Improving a nanobody against glycerol-3-phosphate cytidylyltransferase

The target is bacterial glycerol-3-phosphate cytidylyltransferase: MKKIITYGTFDLLHWGHIRLLERAKELGDHLTVVLSTDEFNQLKDKKAFHNYEQRKYLLEAIKHVDKVIPETSWNQKIADIQTNQIDIFVMGDDWKGQFDFLTPYCNVCYLERTKNISTTYIKQQLAGSIET

The starting nanobody, numbered sequentially along its chain, is: QVQLQESGGGLVQPGGSLRLSCAASGDVSSIYLMGWYRQSPGKQRELVATIFSNGRTIHVYSVKGRFTISRENAKNAWYLQMNSLKPEDTGVYYCHAVFKTERDSWGQGTQVTVSS

Modelled complex:
């Protein structure tokens, strides 16, 4: 059994998120998603539209996702990999190189992101259209 | 073992500029990310900006467009350029390193005071 891990906020799920999760799952048999908590996002001055429990609920409904655990800090990845017996660490290729320090612990893979889609882009388009 | 030393703080008028430096000694190749934090009077320490080993940066909303984190590899130094300073930017500024072992280290802090 090959175990895969990936990290993110996964707010306002779109088909680019689903495609990344599908491709990550295809590298193995079990996909763990480590999901940024609201507190960790607040530390980073990042506010997701959905809170942690809503984002977790949505992720757990995706057939490619086997387990969801919290991301609470910058420095939990080695422990996550070891505790969950991870074989492959996966991130989008906009992070290429950043996580290569994890190679002593597992394989590190960067996947090409889907073009012309992001949560930031969606939020910007909606903000331009919304009146209060 | 890496030691961090901040410098460049001081007293400045509103609208002024300062450049903070964080000098690192020891094996800096072990640093995974570097950040600047600040602690205002009566408040908890908060993130200001982060720079990752791949060059990506994060700046919190309150400083976006005014502050810029950067690094100079030849000098083993990290910087926070602070422009358009406001009284609410007053506080002690700390540099923070997270290592590839996922341990961390803090500098001693440098005082920044923005007052007319």
């Amino acid at each position: 059994m090959k175990k895969i891990i990936t990290y993110g906020t996964f707010d306002l799920l779109h088909w680019g998120h689903i495609r990344l999760l599908e491709r990550a799952k295809e590298l193995g048999d079990h996909l763990t998603v480590v999901l940024s908590t609201d507190e960790f996002n607040q530390l980073k001055d990042k506010k997701a539209f959905h809170n942690y429990e809503q984002r977790k609920y949505l992720l757990e409904a995706i057939k490619h996702v086997d387990k969801v655990i919290p991301e609470t800090s910058w420095n939990q990845k080695i422990a996550d990999i070891q505790t969950n017996q991870i074989d492959i660490f996966v991130m989008g290729d906009d992070w290429k190189g950043q996580f290569d320090f994890l190679t002593p612990y597992c394989n590190v893979c960067y996947l090409e992101r889907t073009k012309n889609i992001s949560t930031t882009y969606i939020k910007q388009q909606l903000a331009g259209s919304i009146e209060t | 073992q890496v030691q961090l030393q901040e410098s460049g703080g001081g007293l400045v008028q509103p609208g002024g500029s300062l450049r903070l430096s964080c000098a690192a000694s020891g094996d800096v190749s072990s640093i995974y990310l570097m950040g600047w934090y600040r602690q205002s009077p009566g408040k908890q320490r908060e993130l200001v900006a982060t720079i990752f080993s791949n060059g990506r940066t994060i700046h919190v909303y309150s400083v976006k467009g005014r502050f810029t984190i950067s690094r100079e590899n030849a000098k083993n130094a990290w910087y926070l350029q602070m422009n358009s300073l406001k009284p609410e930017d007053t506080g002690v500024y700390y540099c923070h390193a997270v290592f590839k072992t996922e341990r961390d280290s803090w500098g001693q802090g440098t005082q920044v005071t923005v007052s007319s």

All structures and outcomes here are computed predictions about the binding interface, not measurements.

What happens when the nanobody's Ser53 in CDR2 and Lys100 in CDR3 both change to Arg? This variant is predicted to bind more weakly than the starting design, which remains the incumbent, the best design so far. Ser53 hydrogen-bonds to target Gln98 through both backbone and side chain, while Lys100 rests against target Phe101. Arginine may be too long for the serine's place, but the variant has no reliable modelled pose in which to check.

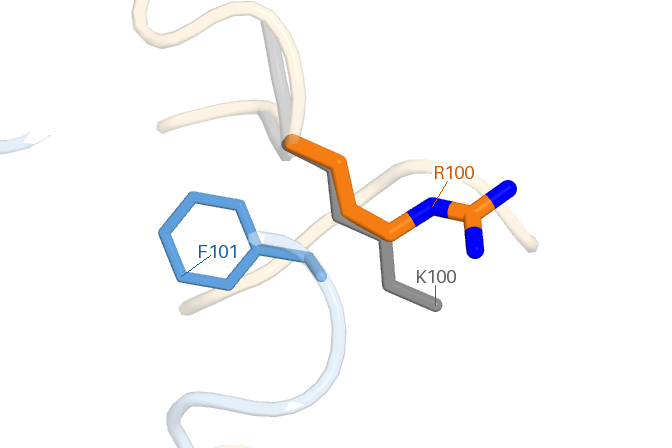
Lys100 to Arg is shown by target Phe101, with the old side chain gray, the new one orange and the target blue. Throughout, dashed lines are the polar contacts of just the one model drawn; the text goes by what most predictions agree on, which may be fewer bonds.

How does the binder fare with Tyr32 to Asp in CDR1, together with Ser53 to Thr? It is predicted to bind far more weakly, and neither mutation is kept. Tyr32 lies against target Gln98, Phe99 and Phe101. Aspartate would bring a charge to this largely aromatic patch, and threonine's extra methyl group could crowd the hydrogen bonds to Gln98. Both ideas are inferences, since the variant cannot be placed with confidence.

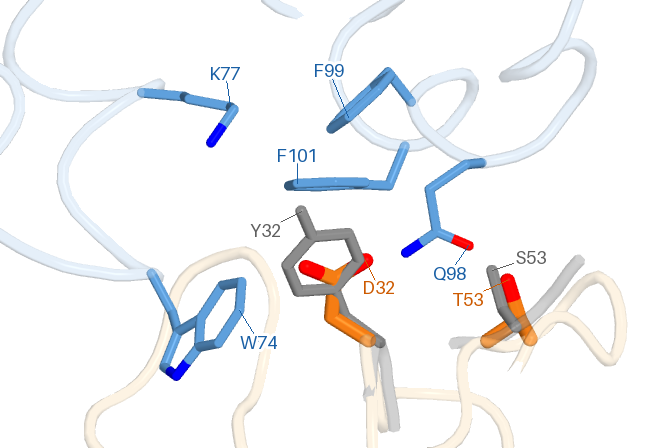
Tyr32 to Asp and Ser53 to Thr are overlaid on the earlier pose, near target Gln98, Phe99 and Phe101.

What follows from Phe52 to Asn in CDR2 and Thr101 to Asn in CDR3? Predicted binding is weaker, so the incumbent stands. The binder's Phe52 nestles against target Trp74, Trp95 and Gln98, whereas its Thr101 only grazes target Ile78. The new contacts are uncertain, but a small polar amide seems a poor substitute for a ring beside two tryptophans.

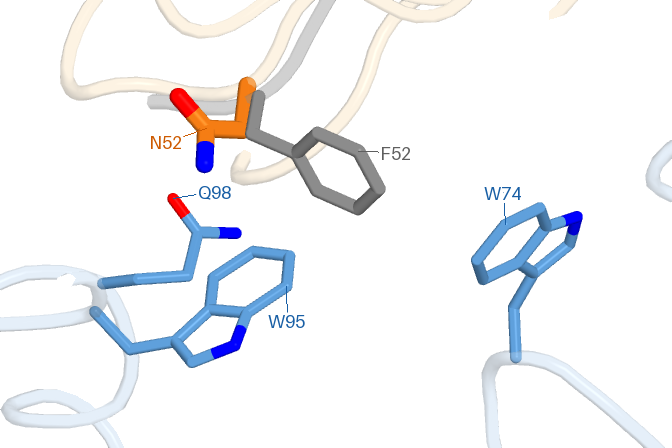
Phe52 to Asn is overlaid on the earlier pose, with target Trp74, Trp95 and Gln98.

What if Phe52 and Arg56, both in CDR2, change to Leu? The variant is expected to bind much more weakly and is dropped. Arg56 forms a salt bridge with target Asp94, hydrogen-bonds to its backbone and leans on target Trp95. Leucine supplies neither that charge nor the flat aromatic face of Phe52. No dependable pose emerges, and either loss could be responsible.

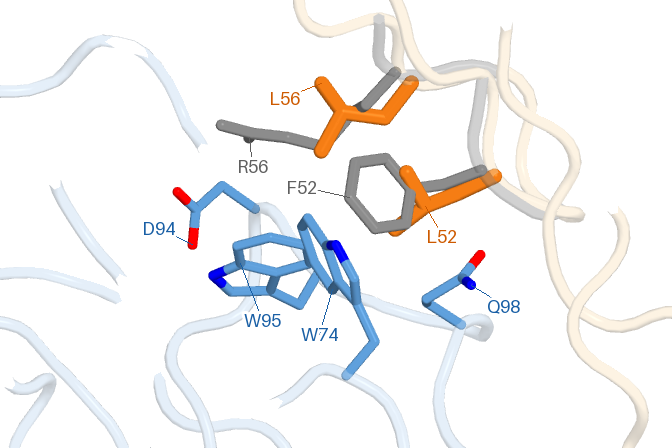
Phe52 to Leu and Arg56 to Leu appear with target Trp74, Asp94, Trp95 and Gln98.

How do the neighboring mutations Phe52 to Met and Ser53 to Pro affect the binder? They greatly weaken predicted binding, leaving the incumbent in place. Methionine is hydrophobic but offers the target's tryptophans no ring. Proline lacks serine's hydroxyl and backbone NH and restricts the loop, which could disrupt the hydrogen bonds to target Gln98. The modelled complex is too uncertain to confirm this.

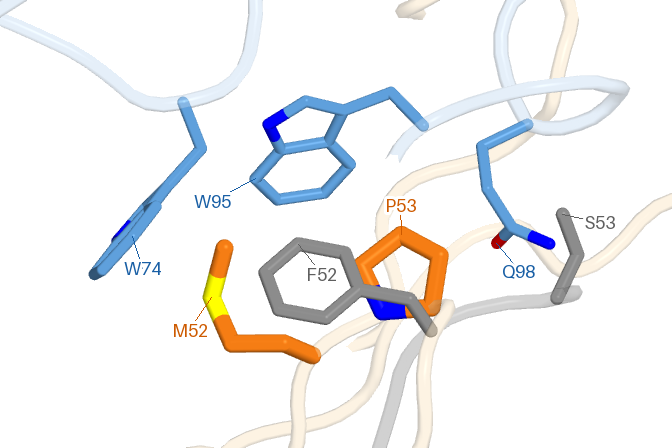
Phe52 to Met and Ser53 to Pro are drawn beside target Trp74, Trp95 and Gln98.

What comes of Tyr32 to Val in CDR1 with Val98 to Leu in CDR3? This variant is predicted to bind far more tightly and becomes the incumbent. Val32 keeps the backbone hydrogen bond to target Gln98 and the contact with target Phe101, while giving up tyrosine's packing against Gln98 and Phe99. The binder's Val98 only brushes target Asn75, but the longer leucine reaches target Trp74. Elsewhere, the binder's Glu102 loses contact with target Gln76. Added hydrophobic packing on Trp74 is a plausible source of the gain, though the smaller residue at position 32 may also fit better.

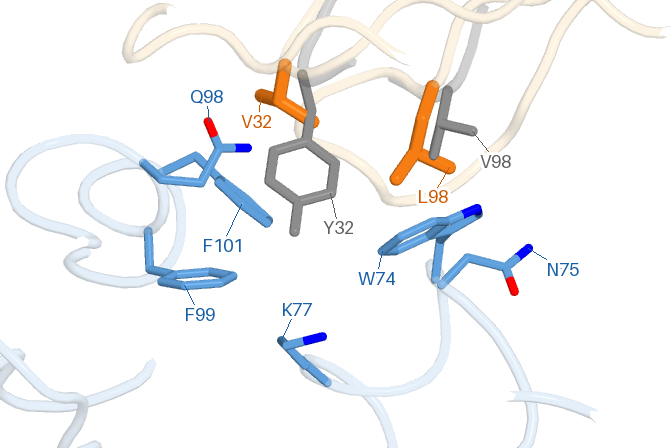
Tyr32 to Val and Val98 to Leu are shown among target Trp74, Asn75, Gln98, Phe99 and Phe101.

Starting from this incumbent, what is the effect of Val32 to Tyr and Phe52 to Ala? Binding is predicted to be far weaker, and both mutations are discarded. The variant finds no convincing pose. Since the starting design has one with Tyr32, suspicion falls on alanine, whose methyl group would leave a gap beside target Trp74 and Trp95. Restoring the tyrosine may carry its own cost.

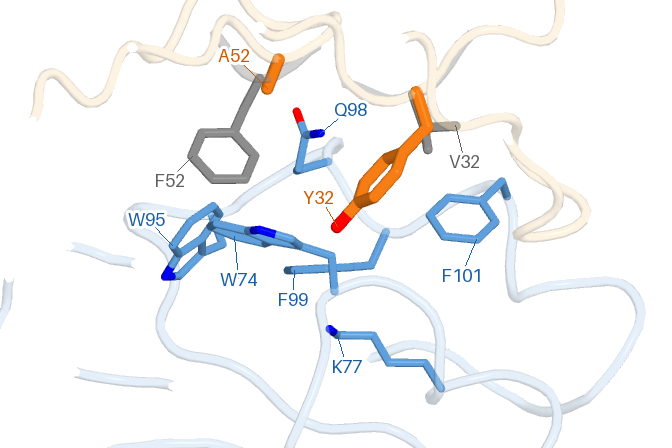
Val32 to Tyr and Phe52 to Ala appear with target Trp74, Trp95, Gln98, Phe99 and Phe101.

Where do Phe52 to Val and Lys100 to Gly leave the binder? It is expected to bind far more weakly, so the incumbent holds. Valine is probably too short to span target Trp74, Trp95 and Gln98 as the ring does. Glycine removes the side chain that lies against target Phe101 and may loosen CDR3. How the variant would sit is unresolved.

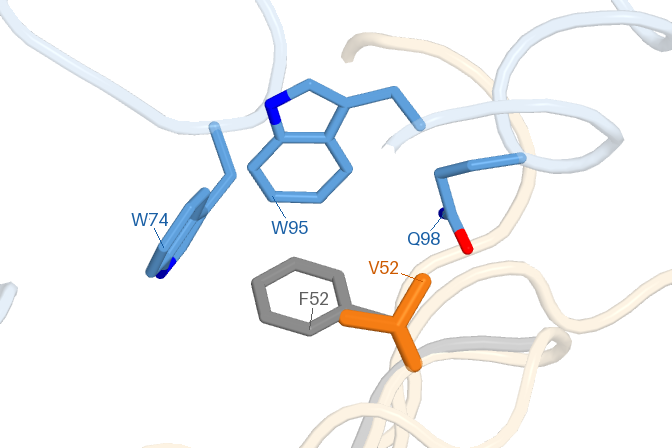
Phe52 to Val is superimposed on the earlier pose, beside target Trp74, Trp95 and Gln98.

What about Thr50 to Trp in CDR2 and Glu102 to His in CDR3? The prediction is much weaker binding, and the pair is set aside. Glu102 hydrogen-bonds to the backbone of target Lys77 and Ile78, uses its own backbone to bond with target Asn75, and touches target Phe101. Lys77 and Ile78 lie near the start of a helix, where free NH groups generally suit a carboxylate that histidine cannot mimic. Thr50 makes only glancing contact with target Trp74, yet tryptophan may be too bulky there. No trustworthy pose settles the matter.

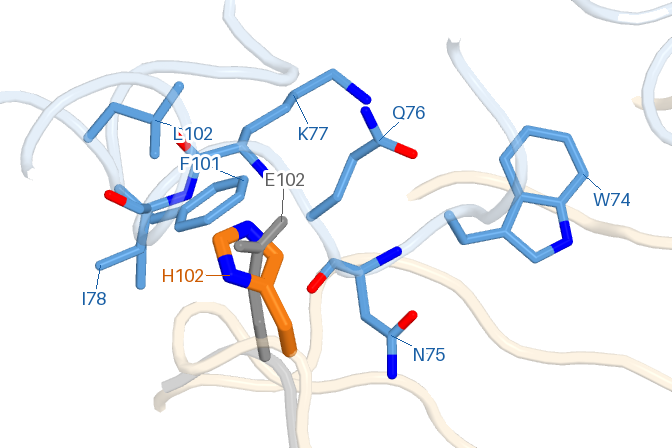
Glu102 to His is overlaid on the earlier pose, near target Asn75, Lys77, Ile78 and Phe101.

How does CDR2 respond to Arg56 to Ile and Ile58 to Arg? The variant is predicted to bind more weakly and is not carried forward. Ile56 still lies against target Trp95, but the salt bridge to target Asp94 is gone. Ile58 packs against target Lys44 and Trp74, whereas Arg58 merely skims target Asp45 and Trp95. The swap preserves overall charge, which suggests that the placement of charged and hydrophobic groups is what counts.

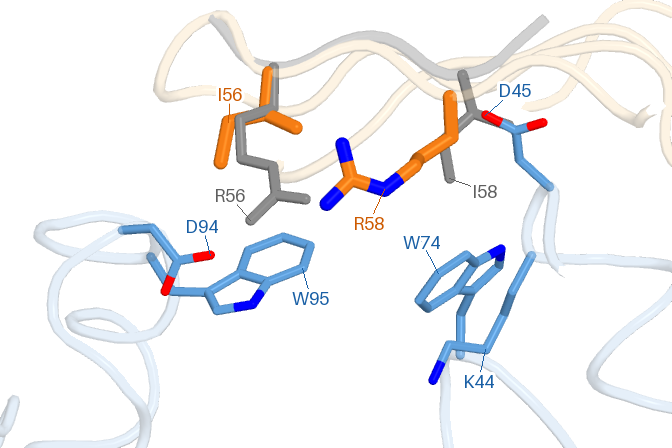
Arg56 to Ile and Ile58 to Arg are drawn with target Lys44, Asp45, Trp74, Asp94 and Trp95.

What results when Leu33 in CDR1 and Glu102 in CDR3 both change to Tyr? Computed binding is far weaker, and the incumbent is unchanged. Leu33 sits against target Trp74, where a rigid ring may not fit. Tyr102 replaces the carboxylate at the target helix with a large neutral group. With the variant's position in doubt, either explanation remains open.

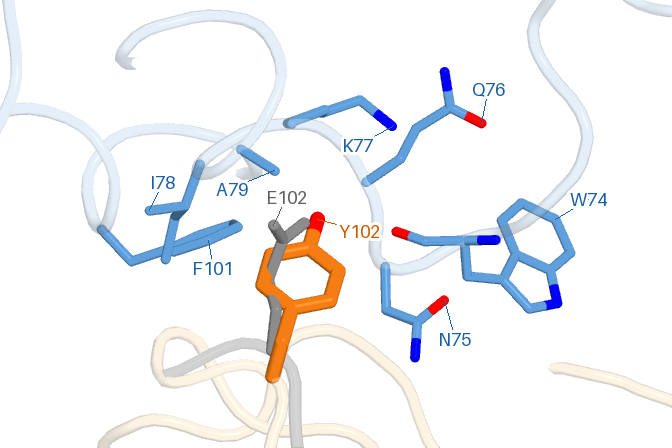
Glu102 to Tyr is laid onto the earlier pose, beside target Asn75, Lys77, Ile78 and Phe101.

What do Leu33 to Met in CDR1 and Asn54 to Val in CDR2 bring? The variant is predicted to bind more tightly and takes over as the incumbent. Met33 preserves the contact with target Trp74. Val54 retains asparagine's packing and backbone hydrogen bond with target Gln98 and also meets target Gly97. Glycine leaves its backbone accessible, so a compact nonpolar group may fit well there. Flexible methionine could also settle better against the tryptophan, and the credit belongs to the pair.

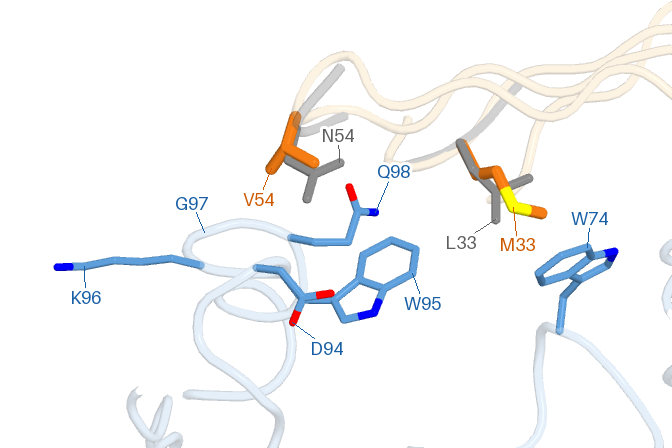
Leu33 to Met and Asn54 to Val are shown with target Trp74, Gly97 and Gln98.

How do Leu98 to Ile and Glu102 to Arg, both in CDR3, compare with this incumbent? The variant is expected to bind far more weakly and is rejected. Leu98 now contacts target Trp74 and Asn75, and isoleucine's earlier branch could alter that fit. Arginine reverses the charge facing the backbone of target Lys77 and Ile78, which seems the larger disturbance, although no credible pose shows it.

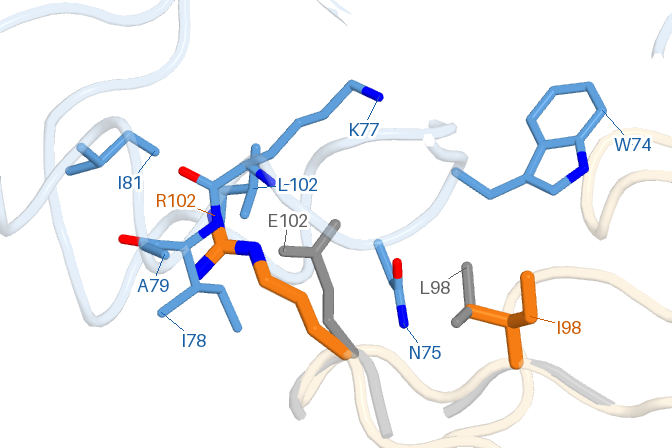
Leu98 to Ile and Glu102 to Arg are superimposed on the earlier pose, near target Trp74, Asn75, Lys77 and Ile78.

What becomes of the binder with Met33 to Pro and Lys100 to Gly? Predicted binding weakens sharply, so the incumbent stays. The mutations remove side chains that rest on target Trp74 and Phe101, respectively. Proline may also distort CDR1 while glycine makes CDR3 more mobile, but the new arrangement cannot be modelled reliably.

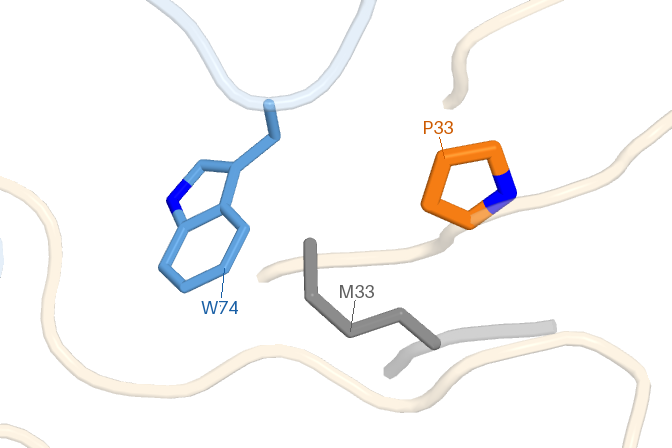
Met33 to Pro is drawn beside target Trp74.

What happens to the binder with Val32 to Thr and Glu102 to His? It is predicted to bind much more weakly, and neither mutation is retained. Threonine resembles valine in shape but would put a hydroxyl near target Phe101, while histidine again removes the carboxylate. The pose is uncertain, but the steep decline in every variant lacking Glu102 points toward that position.

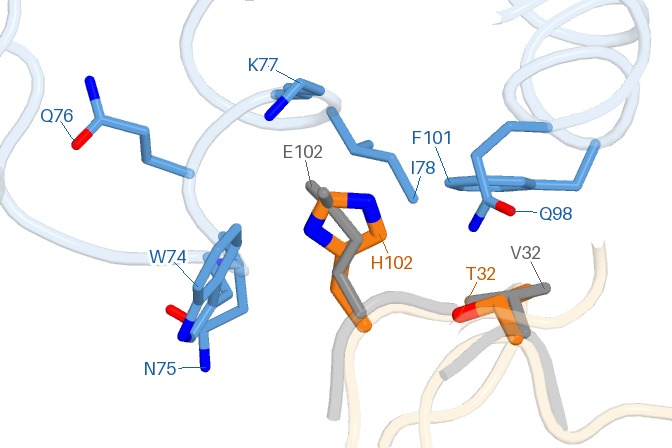
Val32 to Thr and Glu102 to His appear with target Asn75, Lys77, Ile78, Gln98 and Phe101.

The best design overall carries Tyr32 to Val, Leu33 to Met, Asn54 to Val and Val98 to Leu. It is predicted to bind far more tightly than the start, with moderate confidence in its modelled interface.

Its sequence is: QVQLQESGGGLVQPGGSLRLSCAASGDVSSIVMMGWYRQSPGKQRELVATIFSVGRTIHVYSVKGRFTISRENAKNAWYLQMNSLKPEDTGVYYCHALFKTERDSWGQGTQVTVSS

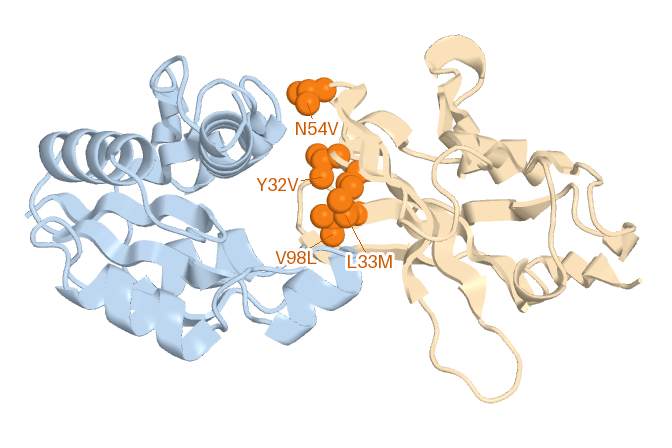
The final complex shows the target in pale blue and the binder in pale orange, with the mutated side chains as orange spheres.

The predictions favor a binder that covers the target's aromatic residues: a Phe52 ring against target Trp74 and Trp95, nonpolar Met33 and Leu98 against Trp74, and compact Val32 and the long Lys100 side chain against target Phe101. Small, nonpolar Val54 adds contact with target Gly97. They also favor specific polar partners, with Ser53 bonding to target Gln98, positive Arg56 pairing with target Asp94, and acidic Glu102 meeting the backbone of target Lys77 and Ile78. Framework residues Val60 and Tyr61 contact target Asp45 but are untested.

The predictions argue against nonaromatic residues at binder position 52, replacing Glu102, exchanging Arg56 and Ile58, and putting proline at 33 or 53 or glycine at 100. Because every variant carries two mutations, each of these preferences for a single position is an inference.